The target is the bacterial large ribosomal subunit protein bL21: MYAVIKTGGKQYRVIAGQKLKIEQIAADIGQQITLNEVLAVGSGEGLVVGTPLVSGASVVAKVVSQGRHDKVRIFKMRRRKHYQKRQGHRQNYTEIQVETVNA

The starting nanobody, numbered sequentially rather than by an antibody scheme: DVQLVESGGGLVQPGGSLRLSCAASGFTDAIDFMGWFRQAPGKEREFIGAIDTILGPLFYAVSVKGRFTISRDNSKNTLYLQMNSLRPEDTAVYYCAAIILDIYGYGPRIYWGQGTLVTVSS

Co-folded model of the target and the binder:
């Protein structure tokens, strides 16, 4: 059984026991969270698609960490430049461990 | 315009086989799932099976598991349903479906074909 959830404007396909990084949410490390925006549930019993959400479905997960993705550096050595161009794109994430997919 | 066209339905004897095809065209967004449903006269539409077109997992209804197989030809954007060991209770109109879960925040959309009739009879 897996679910497709929406959080932070992004979709994630998840199963119980999975660790994944999602868009940051306000939660303490070790906190249990419930993700209620379930778009679809796939199982051996079939596929259920939300209208717009799957009624009664949720994903329970535990917060494992809070962090930032590694900074992507575009560092160019250019002749006659008075400054170094540094570009970083850091997105905050919450790492969760999925405990239960409730359908 | 998006379009799903089923073909391959017909009359078959019990124990026989049929292969249904569903050609998808006109889709500009990525399809999340493609699948097959059926509807017998006087009954609600029943899920048969689907593929997650992104991850690849297949899902089958218990009533058809082991007898029906879904496959996909990505180069032709075509979904197949191989039906083996057909029984009279498999008689139904078979529908192809394409599911896009979220287009720009508008939520899930399900696109249906017009259906192809499968009759399993002596």
């Amino acid at each position: 059984m897996y679910a497709v959830i929406k959080t932070g404007g992004k979709q994630y396909r998840v199963i119980a026991g999975q660790k994944l990084k999602i868009e940051q949410i306000a939660a303490d490390i070790g906190q249990q969270i419930t993700l209620n925006e379930v778009l679809a549930v796939g199982s051996g019993e079939g596929l259920v698609v939300g209208t717009p959400l799957v009624s009664g479905a949720s994903v329970v997960a535990k917060v494992v960490s809070q962090g930032r993705h590694d900074k992507v550096r575009i560092f160019k050595m250019r002749r006659r430049k008075h400054y170094q161009k540094r570009q970083g794109h850091r997105q905050n994430y919450t790492e969760i461990q999925v405990e239960t997919v409730n359908a | 315009d998006v379009q799903l066209v089923e073909s391959g339905g017909g009359l078959v004897q019990p124990g026989g086989s049929l292969r249904l095809s569903c050609a998808a065209s006109g889709f500009t967004d990525a399809i999340d799932f493609m699948g097959w449903f059926r509807q017998a006269p006087g009954k609600e539409r029943e899920f048969i099976g689907a593929i997650d077109t992104i991850l690849g997992p297949l899902f089958y209804a218990v009533s058809v598991k082991g007898r029906f197989t879904i496959s996909r030809d990505n180069s032709k954007n075509t979904l197949y349903l191989q039906m083996n060991s057909l029984r009279p209770e498999d008689t139904a109109v078979y529908y192809c479906a394409a599911i896009i879960l979220d287009i720009y925040g508008y939520g899930p959309r399900i696109y249906w074909g017009q259906g192809t009739l499968v009759t399993v009879s002596s």

All structures here are computer models, and every statement about binding is a prediction drawn from them, not a measurement.

The first variant is F59->H in the binder's CDR2, and predicted affinity is essentially unchanged. The phenylalanine lies against target Y2, G42 and S43. Histidine keeps those contacts, reaches target G46 and L47, and hydrogen bonds to Y2 and to the backbone of S43 and G46. Meanwhile, binder D52 loses its packing against target R13. That loss, or the cost of pulling a polar ring out of water, may cancel the new bonds. The starting design remains the parent sequence, on which the next change is made.

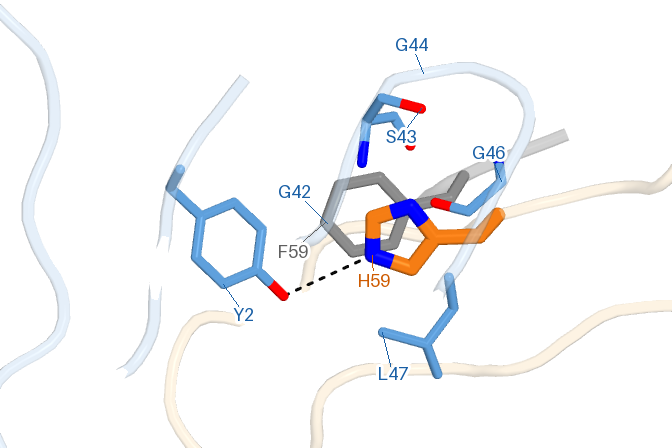
F59->H beside target Y2, G42, S43, G46 and L47, with the old side chain gray, the new one orange and target residues blue. These views use one predicted model apiece and draw its polar contacts as dashes; a bond that most other predictions lack is treated as absent in the text.

With D32->N/D102->F, predicted affinity is far lower. Binder D32 in CDR1 forms a salt bridge with target R13, and binder D102 in CDR3 forms one with target K6. Once both acids are gone, the model finds no reliable binding position. Lost charge pairing is the likely cause, although the effects of the two changes cannot be separated.

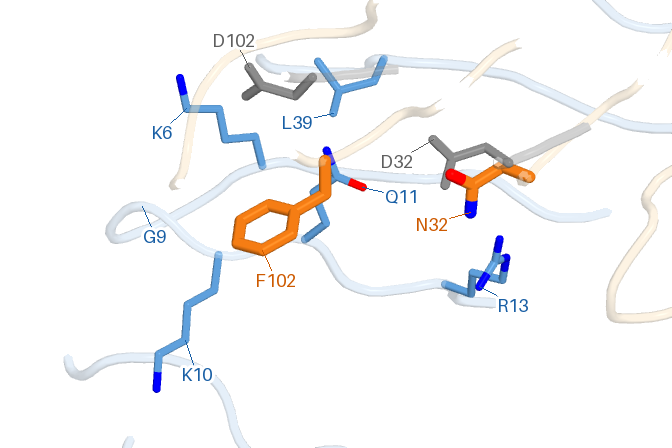
D32->N/D102->F with target K6, Q11, R13 and L39.

D52->V, in CDR2, lowers predicted affinity sharply. The aspartate rests against target Y2 and R13, hydrogen bonding to the tyrosine and pairing with the arginine's charge. Valine is of similar size but can make neither polar interaction, which may be why this variant has no dependable placement on the target.

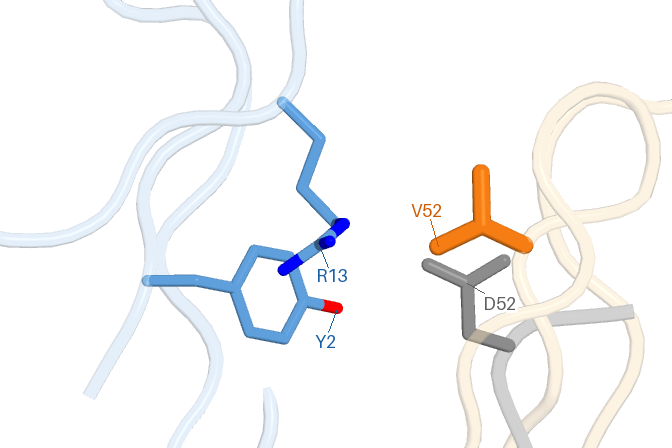
D52->V next to target Y2 and R13.

In CDR3, P108->M gives much lower predicted affinity. The proline sits against target V49 and P52, whereas the methionine variant yields no convincing complex. Methionine is also nonpolar, so hydrophobic character alone seems insufficient here. Its long, flexible side chain may be hard to accommodate.

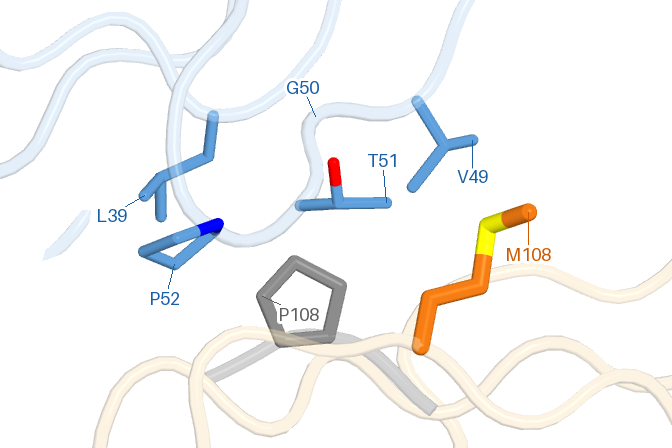
P108->M near target L39, V49, G50, T51 and P52.

Next comes L55->K in CDR2, and predicted affinity is higher. Leucine and lysine both lie against target R13, and elsewhere binder V62 gains a contact with target E45. The local contacts do not explain the improvement, since a positive charge beside an arginine is not an obvious match. Lysine's hydrocarbon stem may stand in for leucine while the binder settles a little differently. This variant becomes the parent sequence.

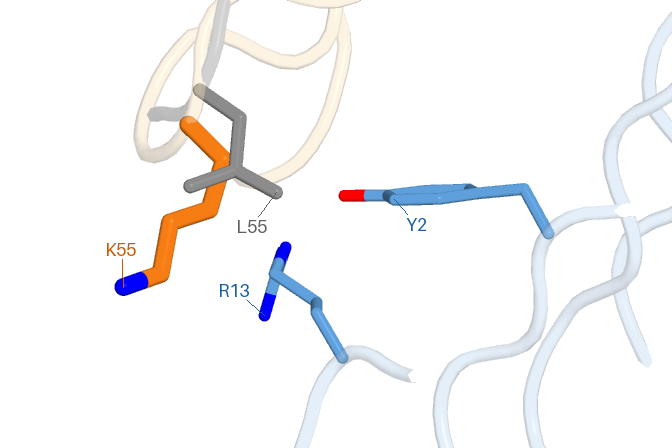
L55->K alongside target Y2 and R13.

On that background, P108->T raises predicted affinity. In the parent the proline contacts target P52, while threonine only grazes target V49, G50 and P52. The gains appear elsewhere in CDR3: binder D102 now meets target P52, and binder I103 rests against target Q11 and uses its backbone to hydrogen bond with target K6. Binder F33 gives up a contact with target Y2.

One reading is that a compact residue without proline's ring lets the loop seat better. Freeing the backbone is unlikely to be the whole story, because methionine does that too. T108 joins K55 in the parent sequence.

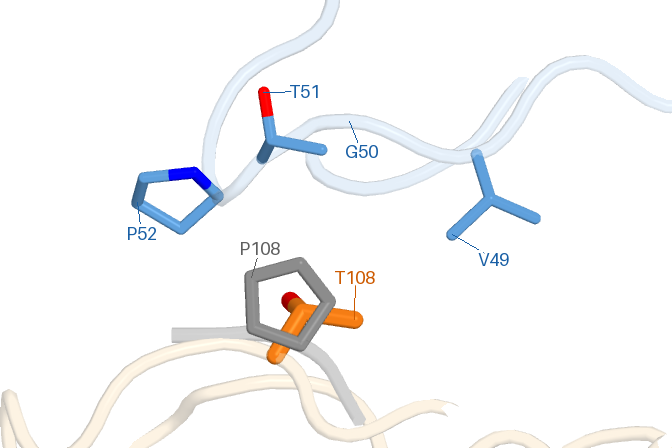
P108->T with target V49, G50, T51 and P52.

F33->M in CDR1 leaves predicted affinity far below the parent's. The phenylalanine covers target A40 and L47, part of a nonpolar patch on the target's strands. With methionine, the binder can no longer be placed with confidence. A flat, rigid ring probably fills this space in a way that a flexible chain cannot.

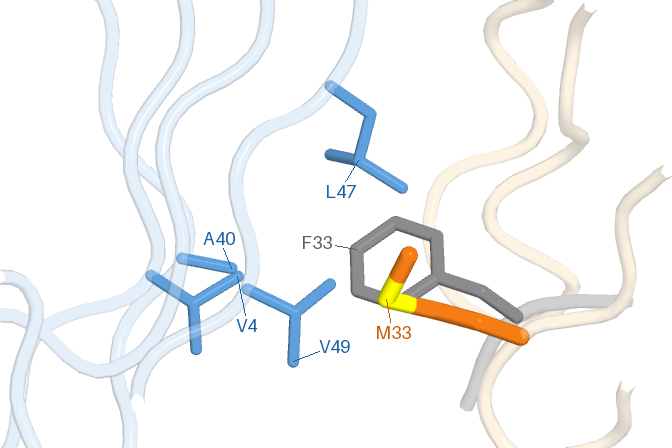
F33->M overlaid on the parent's pose, near target V4, A40, L47 and V49.

For F59->R, predicted affinity is much lower. In the current parent, the binder's ring lies across target Y2, G42, G46 and L47, and the arginine variant has no well-defined binding mode. Glycines leave their backbone exposed for a ring to lie on. Arginine would bring a charge to that surface, with no acidic partner among those residues.

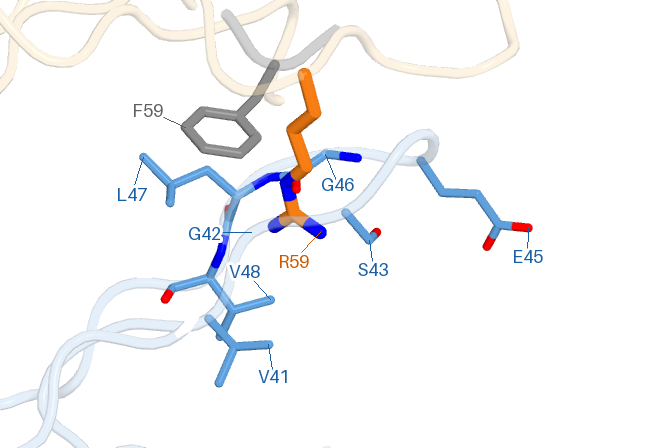
F59->R overlaid on the parent's pose, near target G42, S43, E45, G46 and L47.

The single change D102->T brings a large drop in predicted affinity. Binder D102 forms the salt bridge with target K6, touches target P52 and makes a backbone hydrogen bond to target Q11. No trustworthy complex emerges with threonine. It could in principle keep the backbone bond, so the missing carboxylate is the likelier problem. This also shows that replacing D102 is costly in the model even with binder D32 intact.

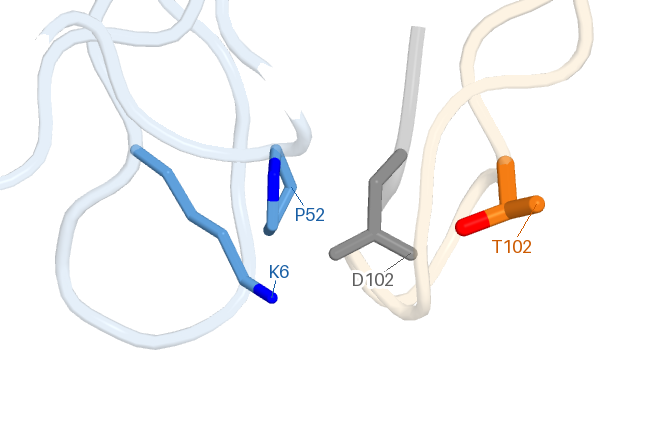
D102->T overlaid on the parent's pose, with target K6 and P52.

Combining D52->E/F59->Y in CDR2 makes predicted affinity far lower. Both original residues touch target Y2, with binder D52 also pairing with target R13 and binder F59 covering target G42, G46 and L47. The changes preserve the charge and the aromatic ring, yet the model cannot settle on a bound arrangement. Either the longer acid or the added hydroxyl could be responsible.

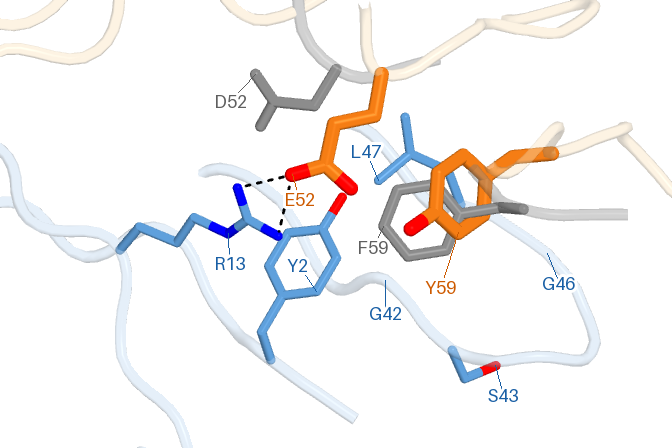
D52->E/F59->Y among target Y2, R13, G42, G46 and L47.

D52->E alone also gives far lower predicted affinity. Again no reliable complex forms in the model, so the aspartate's links to target Y2 and R13 seem to depend on reach as well as charge. An extra methylene may carry the carboxylate past the spot where it can engage both. This change is enough to account for the previous result, which leaves the effect of tyrosine at binder position 59 unknown.

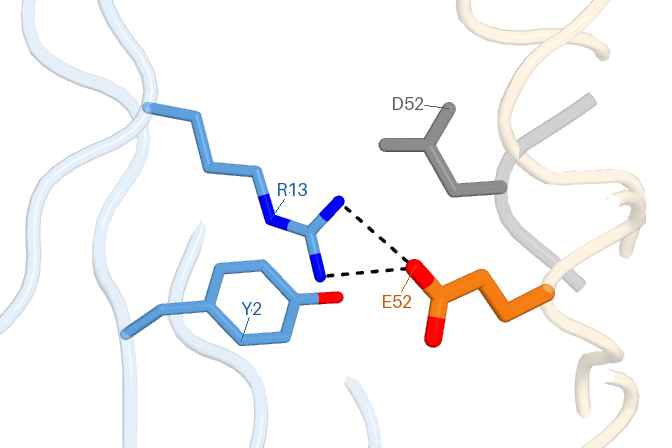
D52->E beside target Y2 and R13.

With D52->R/I99->K, predicted affinity falls steeply. The first change puts a positive charge where the binder's acid pairs with target R13. The second puts one where binder I99, in CDR3, makes a nonpolar contact with target V49. The variant's position on the target is unresolved. Charge repulsion and the cost of burying lysine are both plausible causes, but neither is isolated.

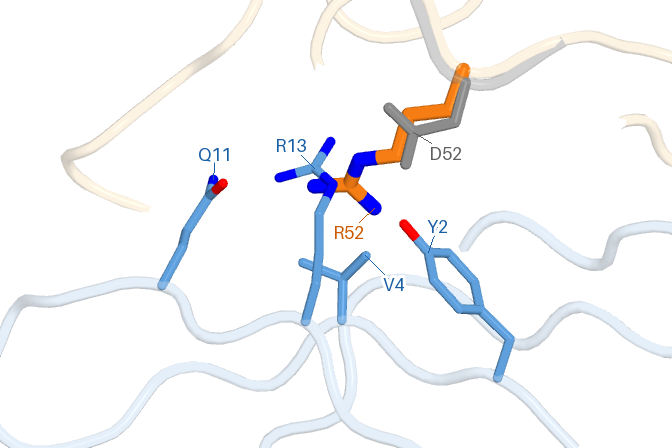
D52->R overlaid on the parent's pose, near target Y2, V4, Q11 and R13.

F59->V comes out much lower in predicted affinity. Valine keeps the position nonpolar but is probably too short to span target Y2, G42, G46 and L47 as the ring does. The model offers no credible arrangement to replace those contacts.

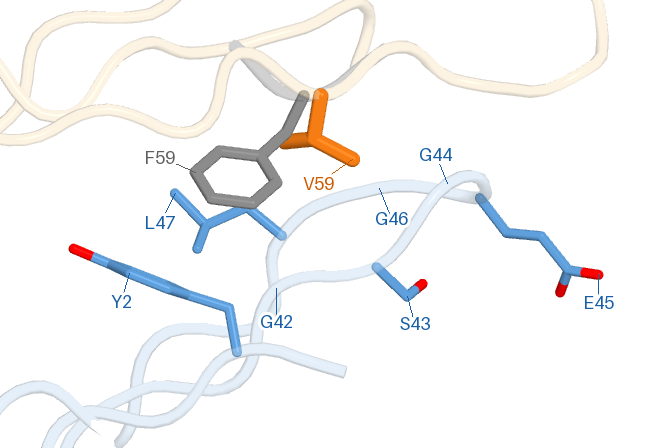
F59->V overlaid on the parent's pose, with target Y2 and G42 through L47.

The variant F59->I/I103->Q has far lower predicted affinity. Isoleucine sets a branched side chain where the binder's flat ring meets target Y2 and the nearby glycines. Glutamine makes binder position 103 polar where it rests on target Q11, though its backbone could still bond to target K6. The modeled complex is too uncertain to show which contacts survive, and either change may contribute.

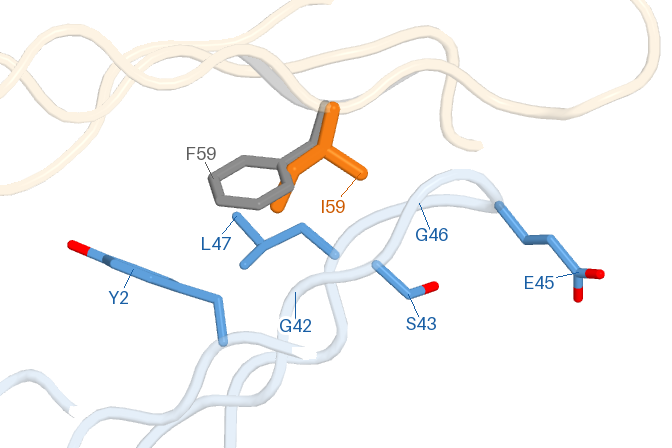
F59->I overlaid on the parent's pose, near target Y2, G42, G46 and L47.

Pairing F59->M/Y104->L lowers predicted affinity by a wide margin. Binder Y104 only brushes target K6 in the parent, whereas binder F59 is well seated against the target. The variant has no clear docking position. Loss of the ring at 59 would fit the earlier results, where only the aromatic histidine holds level, but a contribution from Y104->L cannot be excluded.

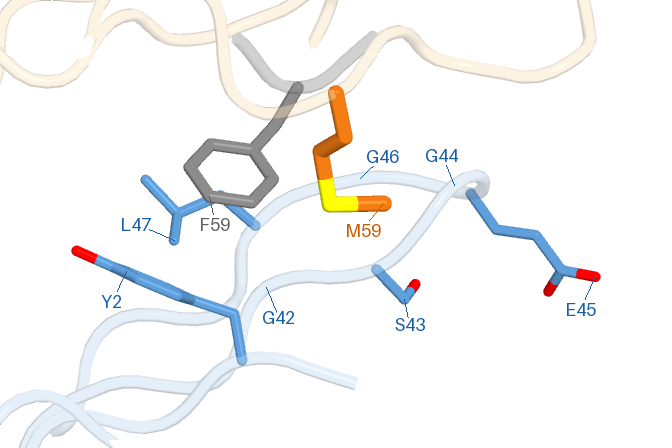
F59->M overlaid on the parent's pose, beside target Y2 and G42 through L47.

With Y104->S/I110->Y, both in CDR3, predicted affinity is higher. Serine gives up the tyrosine's glancing contact with target K6 and makes no lasting contact of its own. At binder position 110, isoleucine has no consistent partner, but the new tyrosine lies against target V49. Extra coverage of that nonpolar residue is a reasonable explanation, although neither change is tested alone. Both are carried forward.

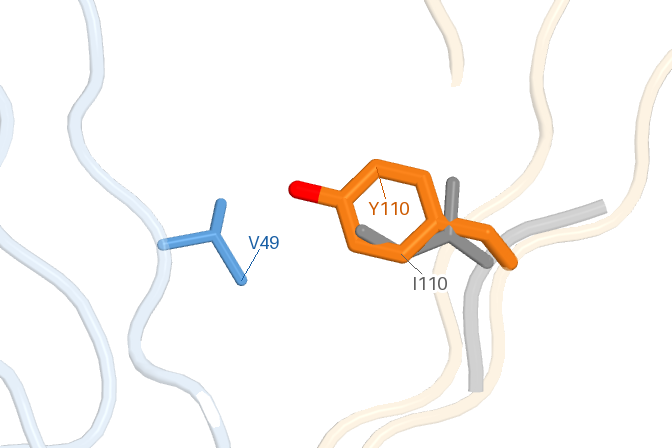
I110->Y next to target V49.

The best design overall carries L55->K/Y104->S/P108->T/I110->Y. Its predicted affinity is far higher than that of the starting nanobody, and its modeled interface is moderately confident.

Its sequence is: DVQLVESGGGLVQPGGSLRLSCAASGFTDAIDFMGWFRQAPGKEREFIGAIDTIKGPLFYAVSVKGRFTISRDNSKNTLYLQMNSLRPEDTAVYYCAAIILDISGYGTRYYWGQGTLVTVSS

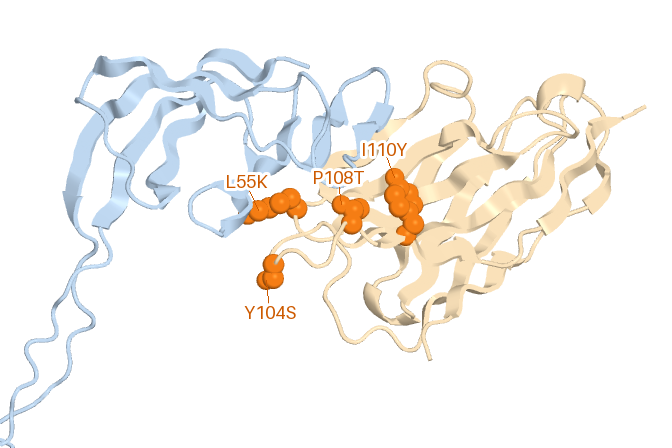
The whole final complex, with the target pale blue, the binder pale orange and side chains that differ from the start as orange spheres.

Against this face of bL21, the predictions favor a binder that meets the basic residues with well-placed acids. Binder D52 engages target Y2 and R13, and it appears to need aspartate specifically, since neither valine nor glutamate substitutes. Binder D102 pairs with target K6 and does not tolerate threonine. Binder D32 also pairs with target R13, though its importance is not tested separately.

The predictions also favor flat rings on the uncharged surface: phenylalanine at binder position 33 over target A40 and L47, and phenylalanine at 59 over target Y2 and the glycine-rich stretch. Histidine at 59 does about as well in the starting background. Binder L101 covers target V4, L39 and A40, while binder I99 and Y110 meet target V49, which suggests keeping those positions nonpolar or aromatic. Around this core, the favored binder residues are lysine at 55, a compact threonine at 108, and serine at 104 together with the tyrosine at 110.

On these predictions, the things to avoid in the binder are removing the acid at 52 or 102, lengthening it at 52, trading the rings at 33 or 59 for aliphatic or charged side chains, and placing a long residue such as methionine at 108.